# Fitting a helical minibinder to a bacterial HAD family phosphatase

This site on a bacterial HAD family phosphatase mixes exposed hydrophobic side chains with aspartates and lysines. A binder must cover the greasy patches without stranding charged groups away from water or a partner. The structures and outcomes described here all come from computation, not from experiment.

Target sequence: MARFKAILSDIDGTLTDSEDVHRDGFVAINRQLGVEFSPEEIEGGVGVALKDKYEELKSRFNQDISYQDWADRLAAYYVLHSDKVKVLPGVKPFLAKADQAGMKIAAVTNAQKTEADINIGRLGNQADLVQFTLSVEDFPRPKPAPDGYLMGADKFGIDPKDILVLEDSPVGVAAAKAAGMTVIQIQKDPKLINKNADLIVESLDDPKVAAFVGLGPDLRSVPRMAG

Starting binder, a 78-residue minibinder with two helices: SEAREQLYFILSLLRIVRKIEDKSYDIAKSLAKKSDDEDAKKIEKLHRKIRKILNKIKKILIAPLRKVAAKIMEEFEN

Each variant was built on the current lead and compared with it. Edits always refer to the binder.

## Both helices and the target's charged surface

The first variant was p.Asp22Val/p.Asn55Leu/p.Ile62Val. On helix 1, Asp22 had grazed target Phe132 and Lys155. On helix 2, Asn55 had hydrogen-bonded to target Asp128, and Ile62 had rested against target Asp117 and Ile118. Computed binding fell sharply. Val22 and Leu55 made only glancing contacts, Val62 had no steady partner, and binder Arg48 lost its salt bridge to target Asp99. Replacing polar groups with hydrocarbon beside charged residues may have been costly.

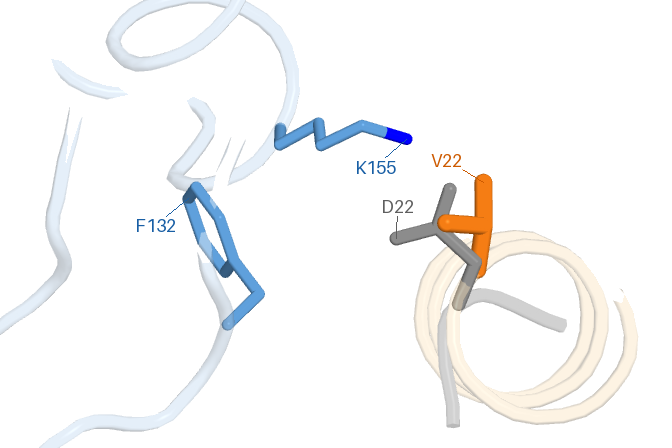
p.Asp22Val near target Phe132 and Lys155, with the old side chain gray, the new one orange and target residues blue. Here and below, any dashes link polar atoms that lie close in one sampled model; the text counts only contacts that most of the models share.

In p.Arg4Glu/p.Lys52Tyr/p.Lys58Arg, the outgoing Arg4 had paired with target Asp69 while lying near the like-charged Arg73. Lys52 had leaned on target Asp128, and Lys58 had formed a salt bridge with target Asp117. Predicted binding held steady. Glu4 only brushed Arg73, but Tyr52 and Arg58 preserved their predecessors' contacts, suggesting that either positive side chain can serve Asp117.

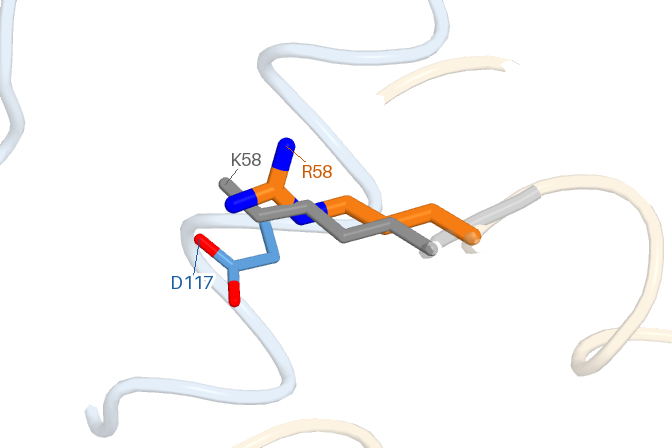
p.Lys58Arg beside target Asp117.

Next came p.Arg51Gln/p.Lys52Tyr. Arg51 had hydrogen-bonded to the backbone of target Asp128 and lain against Gln131, next to Lys52 on Asp128. The modelled interaction became much weaker. Tyr52 kept its contact, whereas Gln51 hardly reached target Asp128, Val130 or Gln131. Since Tyr52 had just been tolerated, glutamine's poor packing is the likelier cause.

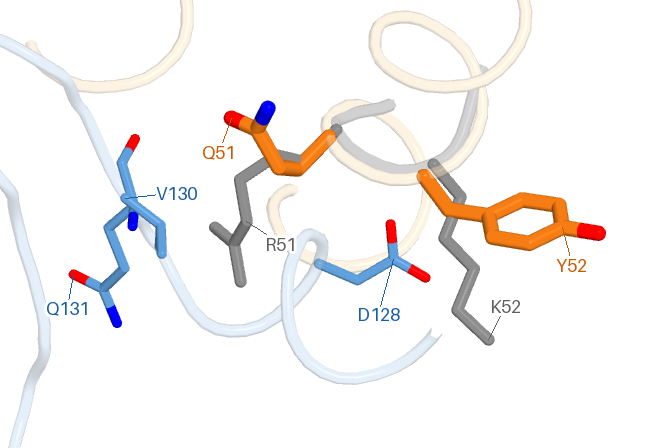
p.Arg51Gln/p.Lys52Tyr with target Asp128, Val130 and Gln131.

The variant p.Arg4Lys/p.Lys52Tyr/p.Ala69Pro altered the partners of target Asp69 and Asp128 again, along with Ala69, which had nestled against target Ala76 and Val79. Computed binding was essentially unchanged. Tyr52 stayed on Asp128, while Lys4 and Pro69 had no stable contacts, and binder Asn55 lost its hydrogen bond. New packing by binder Tyr8 and Leu11 on target Asp72 and Ala76 may have compensated.

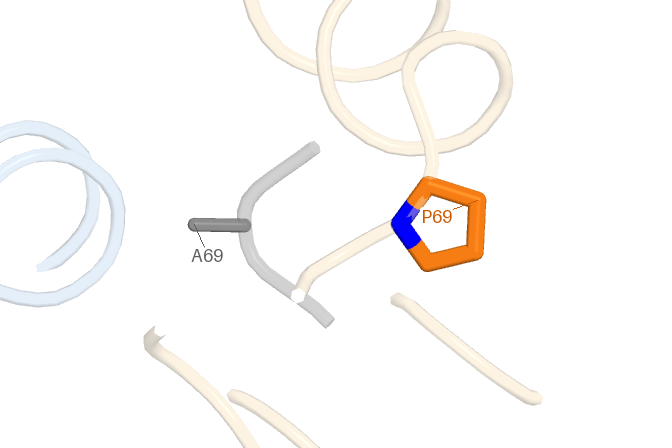
p.Ala69Pro, with the old binder laid onto the new pose.

With p.Arg4Gln/p.Arg66Lys, Arg4 and its mixed charge contacts were replaced together with Arg66. The latter had packed against target Val79, hydrogen-bonded to its backbone and paired with Asp83. This variant was predicted to bind more tightly and became the current lead. Gln4 made no lasting contact, and Lys66 kept the packing and salt bridge without the backbone bond. A new salt bridge from binder Glu44 to target Lys104 may have helped, but the edited residues' own contacts do not explain the gain.

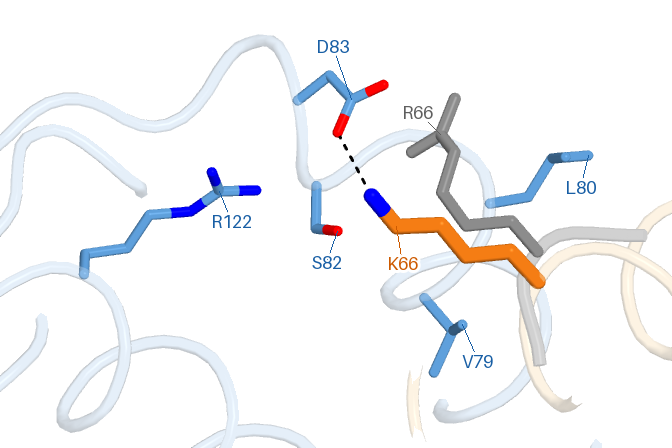
p.Arg66Lys among target Val79, Leu80, Ser82, Asp83 and Arg122.

## Around target Asp128 and Lys113

The pair p.Arg51Lys/p.Ala69Asp changed the arginine spanning target Asp128 and Gln131 and the alanine facing target Ala76 and Val79. Computed binding went down. The binder shifted: Lys51 still packed on both residues but bonded to the backbone of target Val130, Asp69 found no partner, and Lys66 left target Val79. A carboxylate probably suits that nonpolar patch poorly, although neither edit was tested alone.

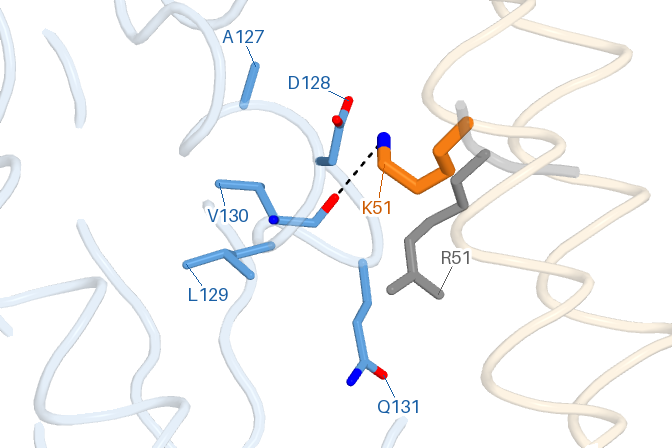
p.Arg51Lys beside target residues Ala127 through Gln131.

In p.Lys29Asp/p.Arg51Tyr, Lys29 had rested on target Lys155 and Phe156, and Arg51 had held the Asp128 backbone. Predicted binding dropped steeply. The binder could not be placed reliably, so its new contacts are unknown. Either the shorter, oppositely charged aspartate or the rigid aromatic ring could have disrupted the fit.

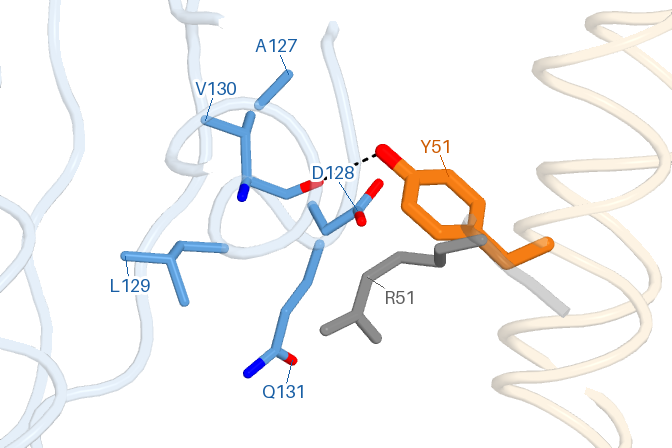
p.Arg51Tyr with target residues Ala127 through Gln131.

Then came p.Arg18Trp/p.Asp26Asn/p.Ile60Gly. Arg18 had formed salt bridges with target Asp117 and Asp138 and hydrogen bonds with Ser135 and the Lys113 and Thr133 backbones, while sitting near Lys113's positive charge. Asp26 had paired with target Lys155, and Ile60 had no steady partner. The modelled interaction grew stronger, making this the current lead. Trp18 lay against Lys113 and hydrogen-bonded to Asp117, Asn26 only skimmed Lys155, and Gly60 stayed out of contact. An indole can cover a lysine's hydrocarbon stem and donate a hydrogen bond without charge repulsion. That is a plausible explanation, but the gain belongs to the three edits jointly.

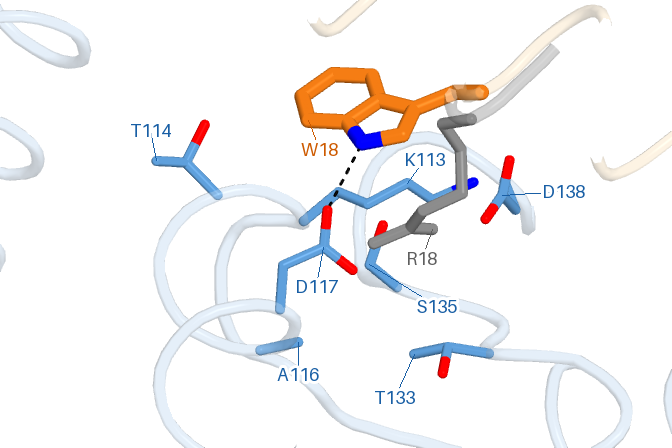
p.Arg18Trp with target Lys113, Thr114, Asp117, Thr133, Ser135 and Asp138.

## The periphery, the hydrophobic patch and target Phe132

The edits p.Gln6Glu/p.Asp39Thr/p.Val68Ala replaced residues with no regular hold on the target. Computed binding stayed level. The replacements also made no steady contacts, which probably explains the tolerance.

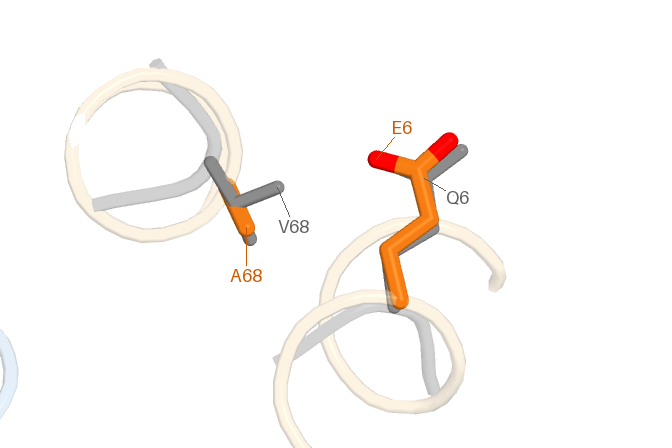
p.Gln6Glu and p.Val68Ala on the binder.

In p.Leu46Ala/p.Met73Leu, Leu46 had been away from the interface, while Met73 had packed against target Ile29 and Leu80. Little changed in the modelled interaction. Ala46 remained out of contact and Leu73 settled on target Tyr77, apparently trading one hydrophobic contact for another.

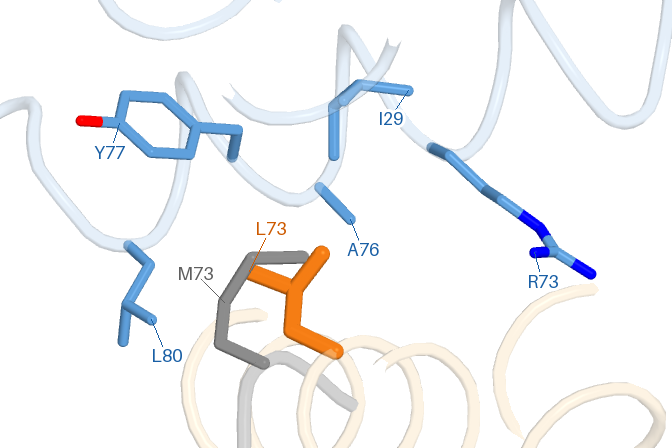
p.Met73Leu among target Ile29, Arg73, Ala76, Tyr77 and Leu80.

The variant p.Tyr25Pro/p.Arg51Ile combined another replacement of Arg51, at target Asp128, with one of Tyr25. That ring had covered target Gln131, Phe132 and Lys155 and hydrogen-bonded to the Lys155 backbone. The design was predicted to bind far more weakly. Pro25 reached only Phe132, and Ile51 kept its packing without the hydrogen bond. Proline offers less surface and can distort a helix, making it a likely culprit.

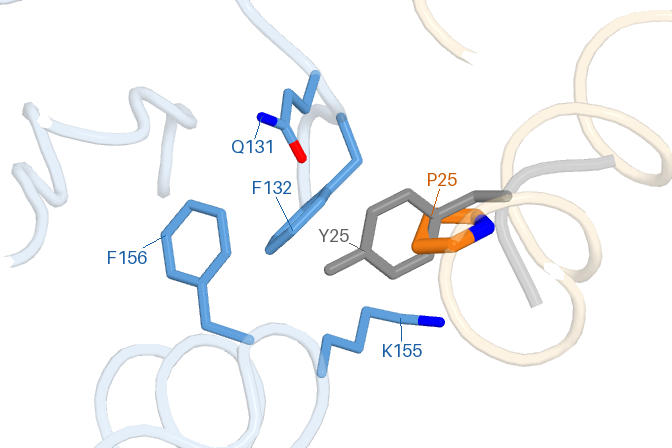
p.Tyr25Pro with target Gln131, Phe132, Lys155 and Phe156.

Before p.Ile62Val/p.Phe76Arg/p.Glu77Leu, Ile62 had rested on target Ile118, Phe76 had lain against target Gln32 and Arg73, and Glu77 had grazed Gln32. Predicted binding was comparable. Val62 and Leu77 touched the target only lightly. Arg76 kept the Gln32 contact and hydrogen-bonded to target Gln63, perhaps offsetting repulsion from Arg73. Tolerance of Val62 here points to the edits at 22 and 55 as causes of the first variant's decline.

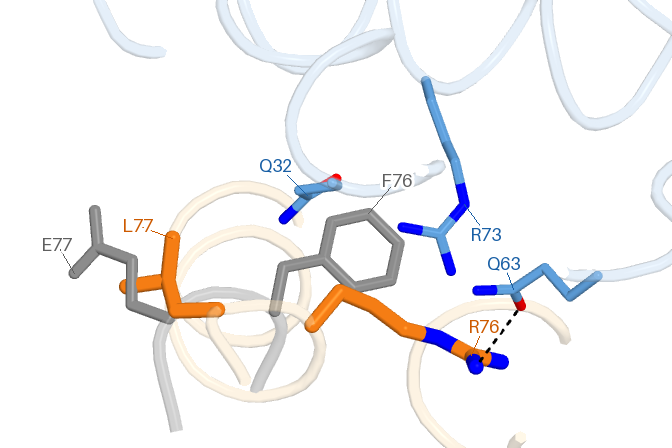
p.Phe76Arg/p.Glu77Leu near target Gln32, Gln63 and Arg73.

The pair p.Phe9Ser/p.Ile10Val shrank helix 1 residues that had no consistent target contact. Computed binding scarcely moved. Neither replacement engaged the target, so bulk here seems unimportant to the interface.

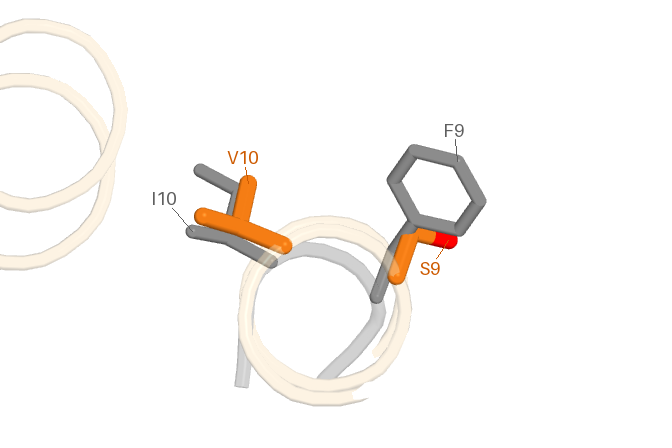
p.Phe9Ser/p.Ile10Val on the binder.

## The Val79 patch and the flanks of the site

In p.Arg15Lys/p.Lys66Asn/p.Ala70Leu, Arg15 and Ala70 had only brushed target Gln68 and Leu80, respectively. Lys66 had packed on target Val79 and paired with Asp83. The modelled interaction weakened greatly, and no dependable pose emerged. Asparagine cannot form that salt bridge, and leucine may crowd Leu80, but both explanations remain untested.

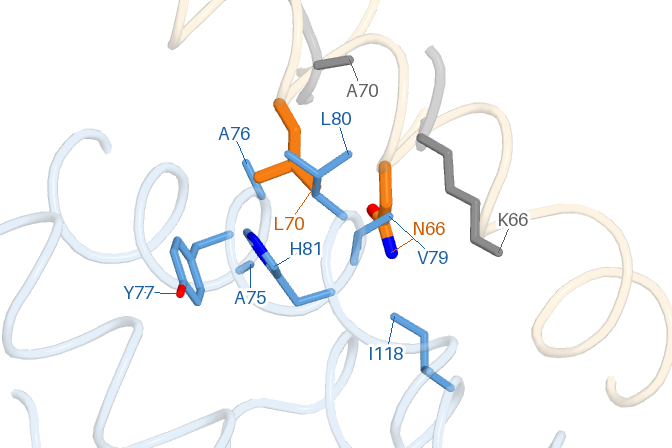
p.Lys66Asn/p.Ala70Leu, laid onto the earlier design's pose, near target Ala76, Val79, Leu80 and His81.

The variant p.Met73Leu/p.Glu77Ala changed the methionine on target Ile29 and Leu80 and the glutamate skirting target Gln32. It was predicted to bind about as tightly as the current lead. Leu73 packed on target Ala76 and Tyr77, while Ala77 remained marginal, again suggesting some latitude in this patch.

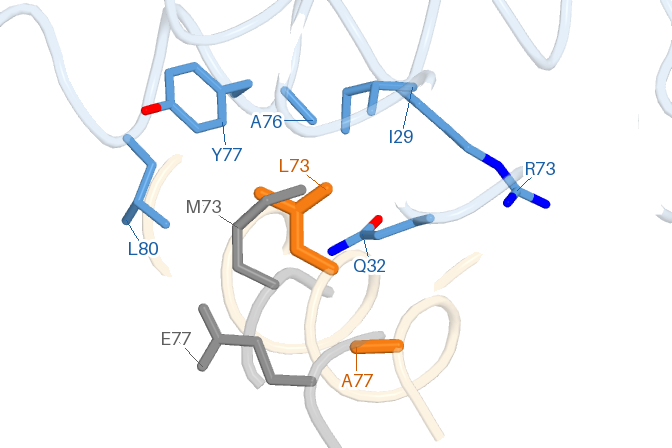
p.Met73Leu/p.Glu77Ala with target Ile29, Gln32, Ala76, Tyr77 and Leu80.

With p.Arg51Ile/p.Met73Leu, the same methionine was replaced alongside the arginine bonded to the target's Asp128 backbone. Computed binding showed no clear change. Ile51 packed on Asp128, as did binder Arg48, and Leu73 covered target Ala76, Tyr77 and Leu80. The backbone bond therefore appears dispensable when packing is retained, which further implicates Pro25 in the earlier loss with Ile51.

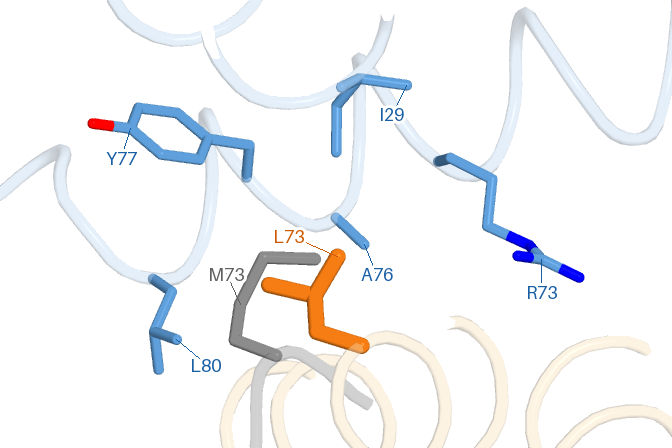
p.Met73Leu against target Ala76, Tyr77 and Leu80, with Ile29 and Arg73 nearby.

In p.Leu7Val/p.Glu44Phe/p.Lys52Ala, Leu7 had leaned on target Asp72, Glu44 had grazed target Lys104 and Gln131, and Lys52 had packed on target Asp128. Predicted binding declined. Val7 lost its contact, Ala52 hardly reached Asp128, and Phe44 added no firm packing. The shortened side chains probably left too little surface in contact.

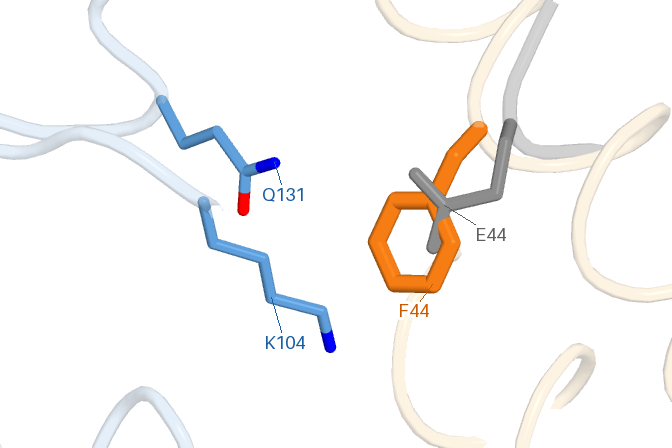
p.Glu44Phe near target Lys104 and Gln131.

## The assembled interface

The best design carried p.Arg4Gln/p.Arg18Trp/p.Asp26Asn/p.Ile60Gly/p.Arg66Lys. It had a confidently modelled interface and was predicted to bind more tightly than the starting binder.

Final sequence: SEAQEQLYFILSLLRIVWKIEDKSYNIAKSLAKKSDDEDAKKIEKLHRKIRKILNKIKKGLIAPLKKVAAKIMEEFEN

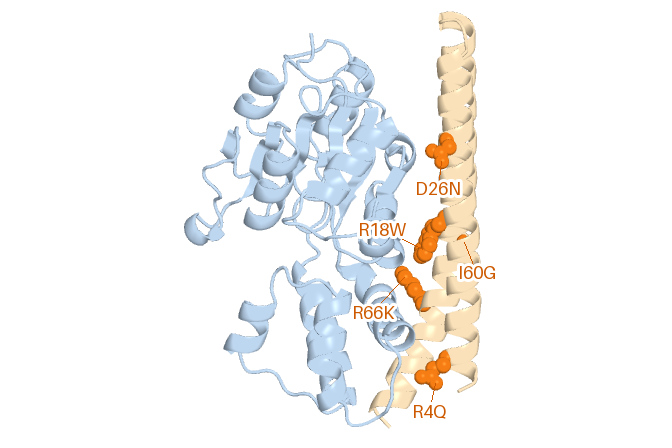
The final complex, with the target pale blue, the binder pale orange and side chains that differ from the start as orange spheres.

On helix 1, the predictions favor Trp18 against target Lys113 and Asp117, and Tyr25 across target Gln131, Phe132 and Lys155. Binder Asp22 pairs with that lysine, and Lys29 holds target Phe156.

On helix 2, they favor positive side chains at 48, 58 and 66, facing target Asp99, Asp117 and Asp83. Around target Asp128, they favor arginine or isoleucine at 51, a sizeable residue at 52 and polar Asn55. Nonpolar Leu65, Ala69 and methionine or leucine at 73 suit the target's Ala76, Val79 and Leu80 patch.

Although the evidence comes from combined edits, the predictions argue against proline at 25, aspartate at 29 or 69, and glutamine or tyrosine at 51. They also disfavor making 22 and 55 hydrophobic together, shortening both 7 and 52, or combining a neutral residue at 66 with extra bulk at 70.